# Mutating a minibinder against a DUF4345 domain-containing protein

The target is a DUF4345 domain-containing protein, or possibly one domain of it. Its site is largely helical and hydrophobic, with several arginines and a few loop residues.

Target sequence: MNPLATLGRTVGYVCMAIGGLQLIGGTRVEPGMDGGDPTVDSHVRFMGSVFIAYGLAWVSVGSAPQPDVTRMRLLAGLMAAGGVGRLITRATLGRPHRFHDVLLATELTAPLVVEVVARRQP

Starting binder, 94 residues with three helices at the interface: DEEEEEEEFDEDGYIFLYLVYYIVLRAAAEFGDPDDEDDVIAAEAAYDVAKAWYKLAKNDDDDDDDDEAVDDVFEAFVAVVAQVLKAAEEDEDA

Structure prediction before any mutation:
Amino acid sequence: MNPLATLGRTVGYVCMAIGGLQLIGGTRVEPGMDGGDPTVDSHVRFMGSVFIAYGLAWVSVGSAPQPDVTRMRLLAGLMAAGGVGRLITRATLGRPHRFHDVLLATELTAPLVVEVVARRQP
Amino acid sequence: DEEEEEEEFDEDGYIFLYLVYYIVLRAAAEFGDPDDEDDVIAAEAAYDVAKAWYKLAKNDDDDDDDDEAVDDVFEAFVAVVAQVLKAAEEDEDA
């Protein structure tokens, strides 16, 4: 079994599941929101579809005959950039729902996880 | 995934989670390997994460009791990461 393929498929399927939920449910499926502003709801649904595509990219990289470490590093870097965005919110507007701390931790550590797994792909 | 009698969601919850389940199954069928047990485990984990996420969203965070729902989702993420990292360390030391 190829650990890099497992990582890419697992992260990819998780992202697609979450993105699909966001696309279908909008702000109704966002922890800490109570129906939300229609503008925010519209944005959440669009970003859900983008997250599905992002998940497909992880799956595609992991499912390639030779998983592309450079592309997986890029995908993990984009996840960490999202975590930086959460930090900006915390610094400028205050702390969102506590669940976003879980997302932040996961997103900022994603590049490290990729690097540890990639070492098995000399 | 529980038997249909065990999990109880509102009407919207059943629809949302069914569609998420379908999305994950189609992705696994198109890009995965149905003979690879790790791929099946990954698809199941993705659905479980979406289910936990939906439950958290429906609990309305009005007090500290919802911290356990957040912890459950966090533990699911950590367990997936730890399993992948442990497998990588045990198989290779390069």

All structures and outcomes here are computed, so every verdict on binding is a prediction rather than a measurement. Each mutant is made from the best binder so far, called the template, and compared with it.

## Valine 70 to phenylalanine

Would this mutant bind better or worse than the template?

Prediction: Better. On the binder's third helix, Val70 touches only target Phe99. The larger ring also reaches target Arg98 and Val102, probably burying more nonpolar surface. This mutant becomes the template.

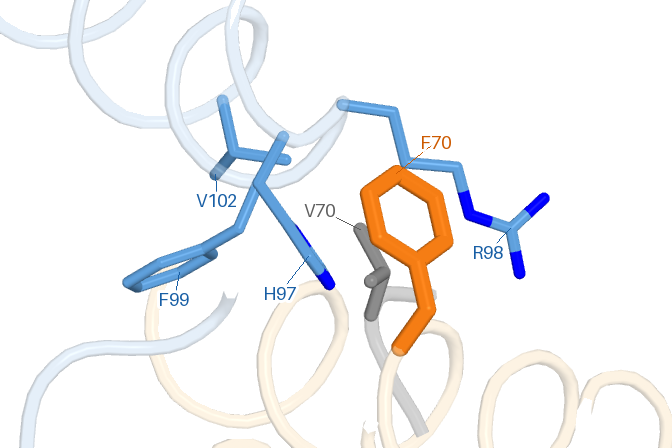
Valine 70 to phenylalanine beside target Arg98, Phe99 and Val102, with the old side chain gray, the new one orange and target residues blue. Only one of the repeated predictions is pictured each time, with dashes for its possible hydrogen bonds; the text follows the consensus of the predictions, so the two can differ.

## Aspartate 33 to asparagine, leucine 56 to phenylalanine

Does this pair strengthen, weaken or preserve binding?

Prediction: It weakens binding greatly, leaving no reliable model of the complex. In the template, loop residue Asp33 grazes target Arg9, while Leu56 on the second helix nestles against target Pro31, His97 and Phe99. Crowding by the ring or loss of the charge could be responsible.

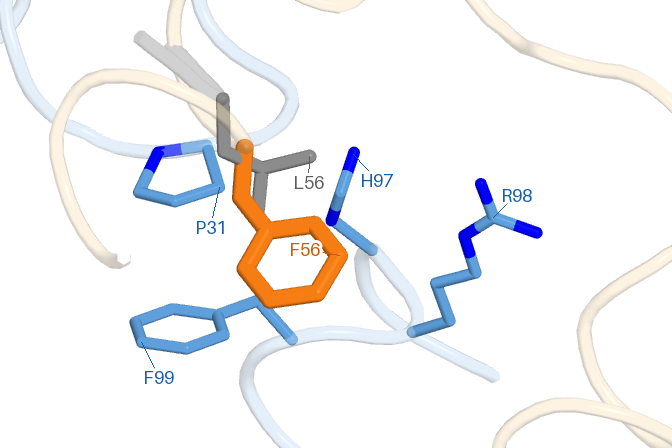
Leucine 56 to phenylalanine with target Pro31, His97 and Phe99.

## Tryptophan 53 to methionine, aspartate 67 to glutamine

Should this combination be avoided?

Prediction: Yes, binding drops sharply, with no dependable bound structure. Trp53 on the second helix touches target Ile18, Leu21, Pro31, Phe99 and Leu103, and hydrogen-bonds to the target's Val29 backbone. Methionine lacks its breadth and its ring NH. Gln67 also forfeits a salt bridge to target Arg98, so both may contribute.

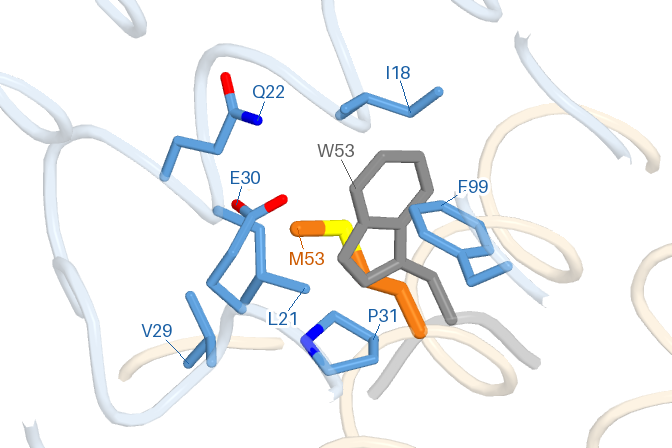
Tryptophan 53 to methionine among target Ile18, Leu21, Val29 and Phe99.

## Alanine 57 to serine

Would this mutant bind better or worse?

Prediction: Worse. Both side chains lie against target Val29, Glu30 and Pro31, so local contacts do not explain it. Elsewhere, binder Ala50 leaves target Ala17 and binder Asp60 loses its hydrogen bond to the target's Gly32 backbone, suggesting a small shift.

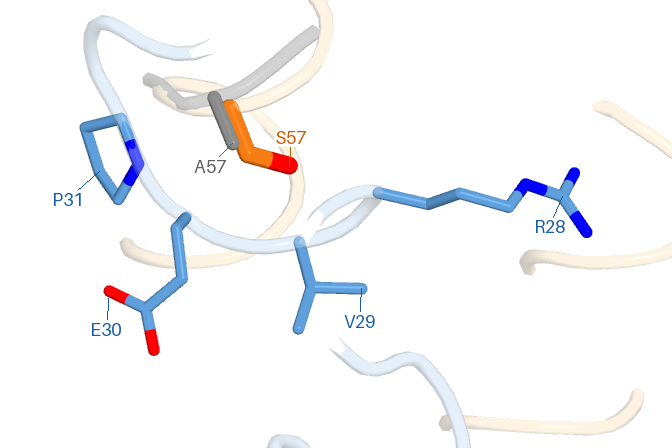
Alanine 57 to serine beside target Val29, Glu30 and Pro31.

## Phenylalanine 16 to isoleucine, tryptophan 53 to arginine

What is the likely effect on binding?

Prediction: It is much weaker, and the binder cannot be placed with confidence. Phe16 on the first helix covers target Ile24, Gly25 and Val29, and isoleucine is smaller. Arg53 brings a charge to the tryptophan's hydrophobic pocket, which is plausibly costly.

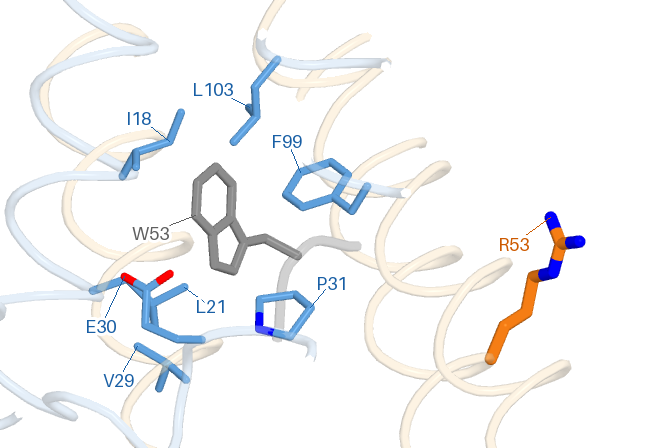
Tryptophan 53 to arginine, laid onto the template's pose, with target Ile18, Leu21 and Phe99.

## Alanine 43 to tyrosine

Is this a mutation to avoid?

Prediction: Yes, binding falls steeply, and no convincing complex emerges. Ala43 on the second helix sits against target Tyr13, where a bulky, rigid ring probably cannot fit.

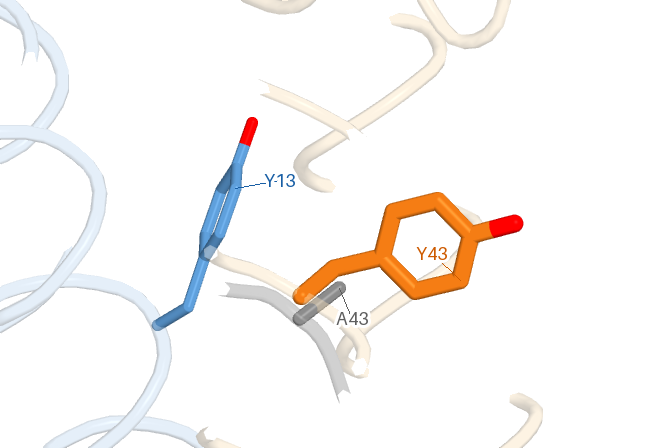
Alanine 43 to tyrosine next to target Tyr13.

## Aspartate 33 to asparagine, tryptophan 53 to phenylalanine

Would this mutant bind better or worse than the template?

Prediction: Far worse, with no trustworthy pose. Phenylalanine is aromatic but smaller than tryptophan and cannot hydrogen-bond to target Val29. However, Asn33 now appears in two mutants that fare badly, so it remains a suspect.

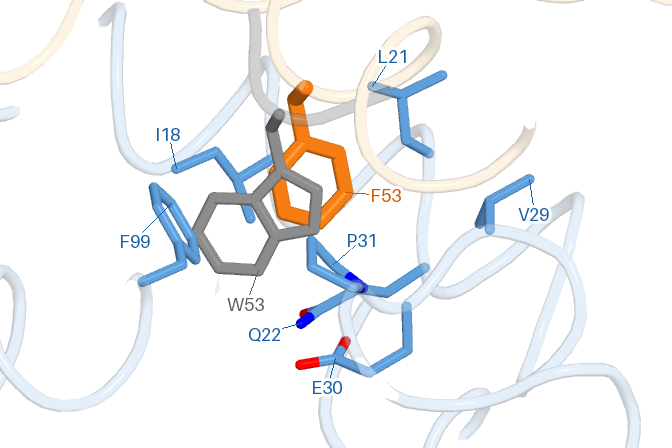
Tryptophan 53 to phenylalanine among target Leu21, Val29, Pro31 and Phe99.

## Phenylalanine 16 to isoleucine, aspartate 66 to alanine

Does this pair strengthen, weaken or preserve binding?

Prediction: It strengthens binding greatly. Ile16 keeps target Ile24 but gives up Gly25 and Val29. On the third helix, Ala66 only brushes target Arg98, where aspartate forms a salt bridge. These losses do not explain the gain, and neither mutation can be credited alone. The result does point to Arg53 as the likelier problem in the earlier Ile16 mutant. Both mutations enter the template.

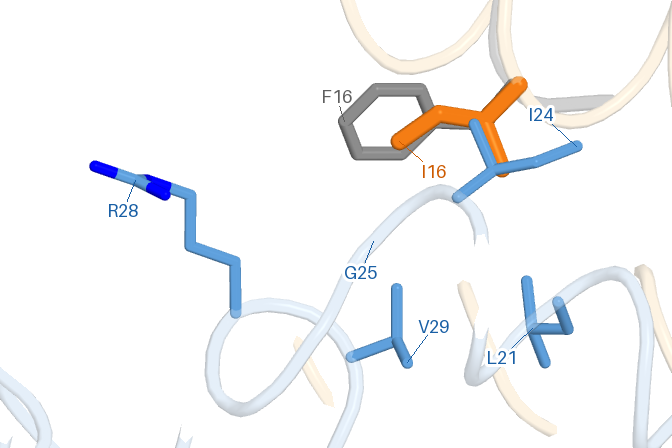
Phenylalanine 16 to isoleucine near target Ile24, Gly25 and Val29.

## Alanine 27 to glycine, phenylalanine 77 to tyrosine

Should this combination be avoided?

Prediction: Yes, binding drops. Glycine removes the methyl group resting on target Tyr13 and Met16 and may loosen the first helix. On the third, Phe77 meets target Phe99, Val102, Leu103 and Thr106, whereas tyrosine keeps only Thr106. Its hydroxyl may suit this greasy patch poorly.

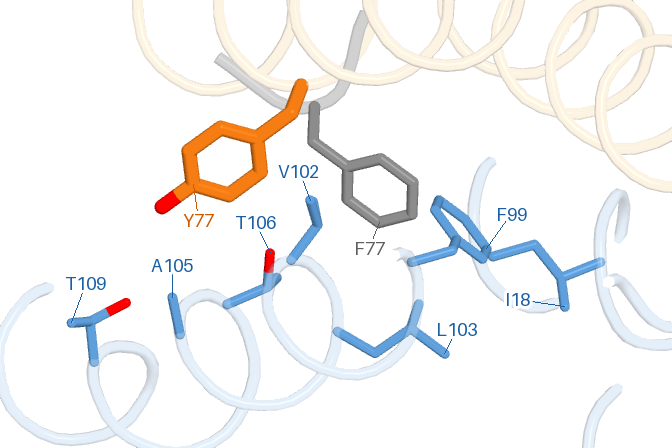
Phenylalanine 77 to tyrosine with target Phe99, Val102, Leu103 and Thr106.

## Alanine 66 to methionine, valine 80 to leucine

Would this mutant bind better or worse?

Prediction: Far worse. Met66 gains packing against target Arg98, but on the same helix Leu80 trades valine's contact with target Val14 for Thr10. Binder Phe77 also loses target Phe99, and binder Val84 loses target Leu7. The added bulk may displace the third helix.

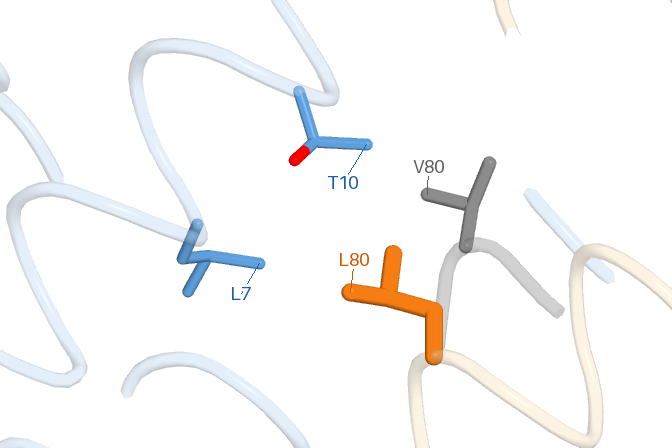
Valine 80 to leucine near target Leu7 and Thr10, with the template laid onto the new pose.

## Tryptophan 53 to asparagine, aspartate 91 to tryptophan

What is the likely effect on binding?

Prediction: It is much weaker, with no credible docked arrangement. Small, polar asparagine probably leaves the tryptophan's pocket underfilled. Trp91 adds bulk near the binder's end, where aspartate touches target Pro3, and its share of the loss is unknown.

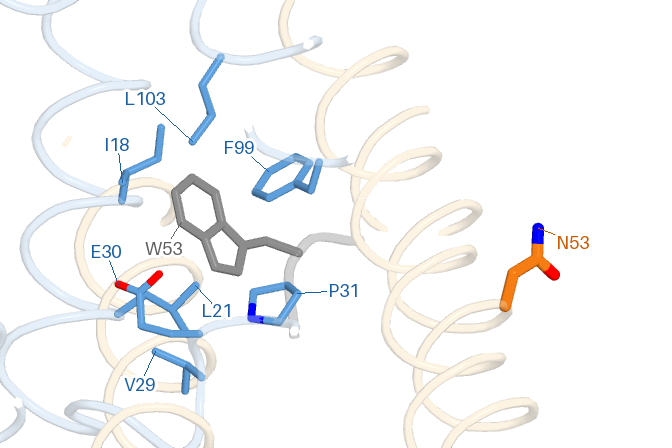
Tryptophan 53 to asparagine, laid onto the template's pose, with target Ile18, Leu21 and Phe99.

## Aspartate 33 to leucine, alanine 87 to valine

Is this a pair to avoid?

Prediction: Yes, binding declines. Leu33 packs against target Arg9, and Val87 on the third helix keeps alanine's contact with target Thr6. The first helix seems to shift, gaining some contacts while binder Ala27 loses target Tyr13 and binder Phe31 loses its backbone hydrogen bond with target Ser63.

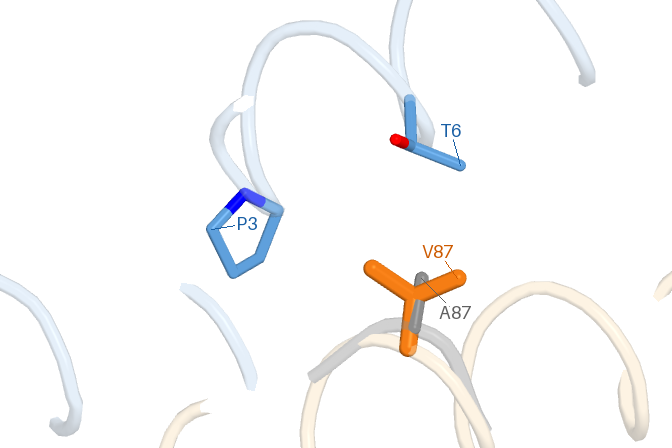
Alanine 87 to valine beside target Pro3 and Thr6.

## Glutamine 83 to phenylalanine, aspartate 91 to alanine

Would this mutant bind better or worse than the template?

Prediction: Better. Gln83 on the third helix hardly reaches target Thr6 and Thr10, whereas phenylalanine lies against both. Ala91 keeps the contact with target Pro3 without a charge. Either could help by matching nonpolar surfaces. Both enter the template.

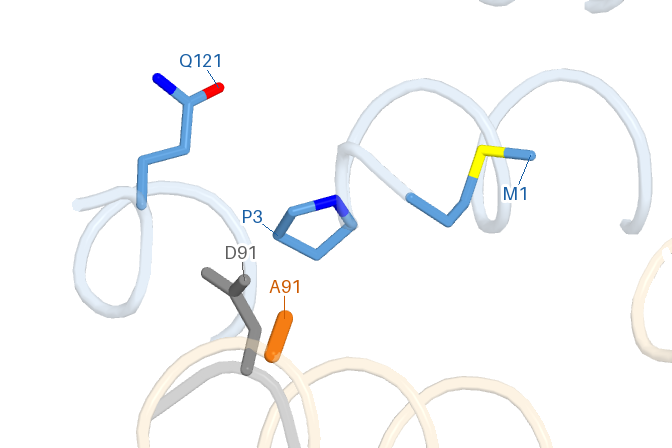
Aspartate 91 to alanine near target Met1 and Pro3.

## Phenylalanine 31 to methionine

Does this mutation strengthen, weaken or preserve binding?

Prediction: It roughly preserves binding. Methionine keeps this first-helix position's contacts with target Leu56 and Val59 and the backbone hydrogen bond with Ser63, and adds target Ser60. A ring seems unnecessary here. The template is unchanged.

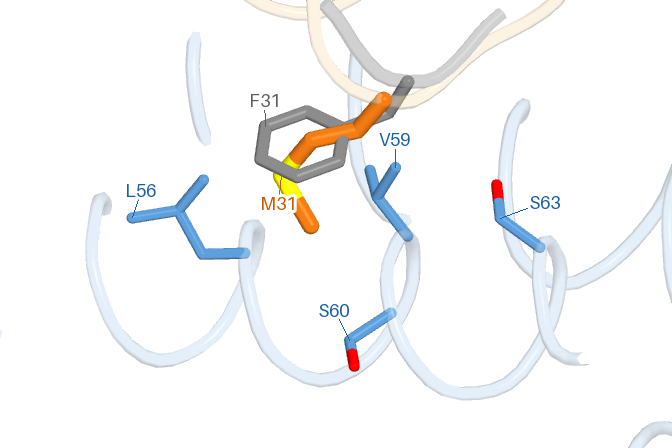
Phenylalanine 31 to methionine with target Leu56, Val59, Ser60 and Ser63.

## Phenylalanine 77 to alanine

Should this mutation be avoided?

Prediction: Yes, binding drops. The ring spans target Ile18, Phe99, Val102 and Leu103, while alanine only skims Val102. This lone mutation suggests that filling the patch matters.

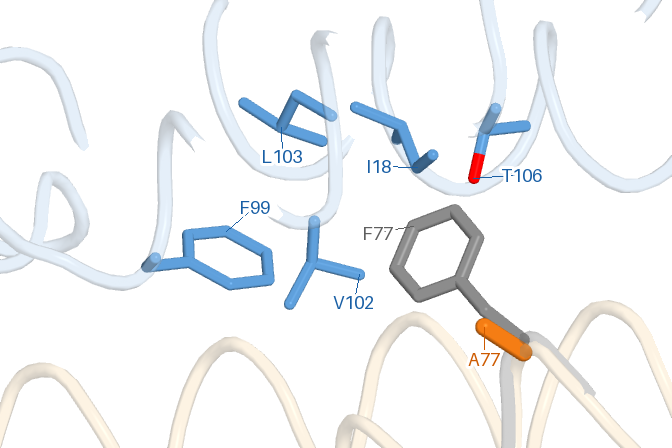
Phenylalanine 77 to alanine among target Ile18, Phe99, Val102 and Leu103.

## Alanine 43 to methionine, alanine 57 to serine

Would this mutant bind better or worse?

Prediction: Neither; about the same. Met43 stays against target Tyr13, perhaps flexing where tyrosine cannot. Ser57 still touches target Val29 and Pro31. Serine alone fares worse in an earlier template, so either Met43 compensates or the background matters. Neither mutation is kept.

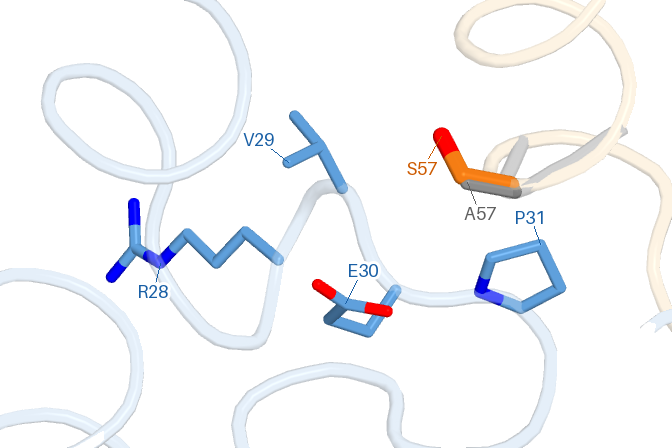
Alanine 57 to serine with target Arg28, Val29 and Pro31.

## Aspartate 39 to serine, lysine 58 to glutamine

What is the likely effect on binding?

Prediction: It is about preserved. On the second helix, Ser39 keeps aspartate's hydrogen bond to target Tyr13 but loses its packing and its salt bridge to target Arg9. Gln58 removes a positive charge near target Arg28, which gains a salt bridge with binder Asp10. These effects may cancel. The template stands.

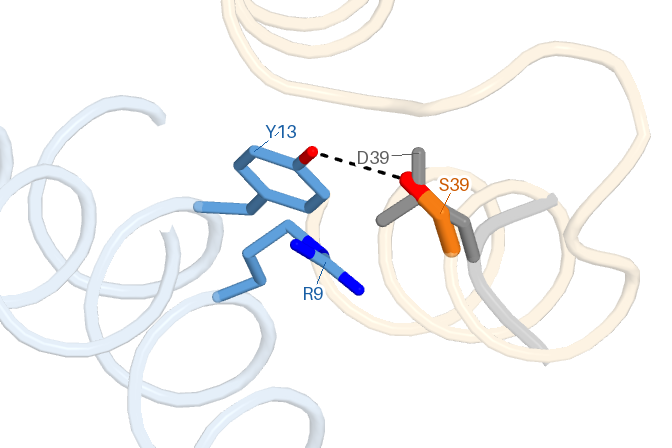
Aspartate 39 to serine beside target Arg9 and Tyr13.

## What this target wants from a binder

The best design carries Ile16, Ala66, Phe70, Phe83 and Ala91. It is predicted to bind far better than the starting binder, with a confidently modelled interface.

Final sequence: DEEEEEEEFDEDGYIILYLVYYIVLRAAAEFGDPDDEDDVIAAEAAYDVAKAWYKLAKNDDDDDDADEAFDDVFEAFVAVVAFVLKAAEEAEDA

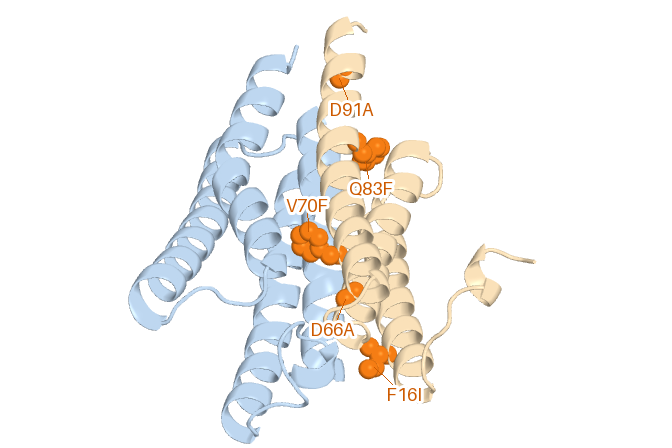
The final complex, with the target pale blue, the binder pale orange and side chains that differ from the start as orange spheres.

The predictions favor a hydrophobic center built around binder Trp53, which fills a pocket and hydrogen-bonds to the target backbone. Every mutant replacing it fares far worse, though each carries a second mutation. They also favor phenylalanine at binder positions 70 and 77, against target Phe99 and Val102, and Phe83 together with Ala91 near the target's amino terminus. Ile16 and Ala66 are favored as a pair, for reasons the contacts leave open.

Binder position 31 accepts phenylalanine or methionine. Position 43 suits alanine and tolerates methionine alongside Ser57, but not tyrosine. Ala27, Asp33, Leu56, Val80 and Ala87 are safest kept, though the evidence comes only from double mutants. Acidic binder residues meet target Arg9, Arg28, Arg98 and Arg120, yet individual salt bridges can be lost without a net predicted cost. The main things to avoid are shrinking the central aromatic side chains, making them more polar, and forcing a rigid ring against target Tyr13.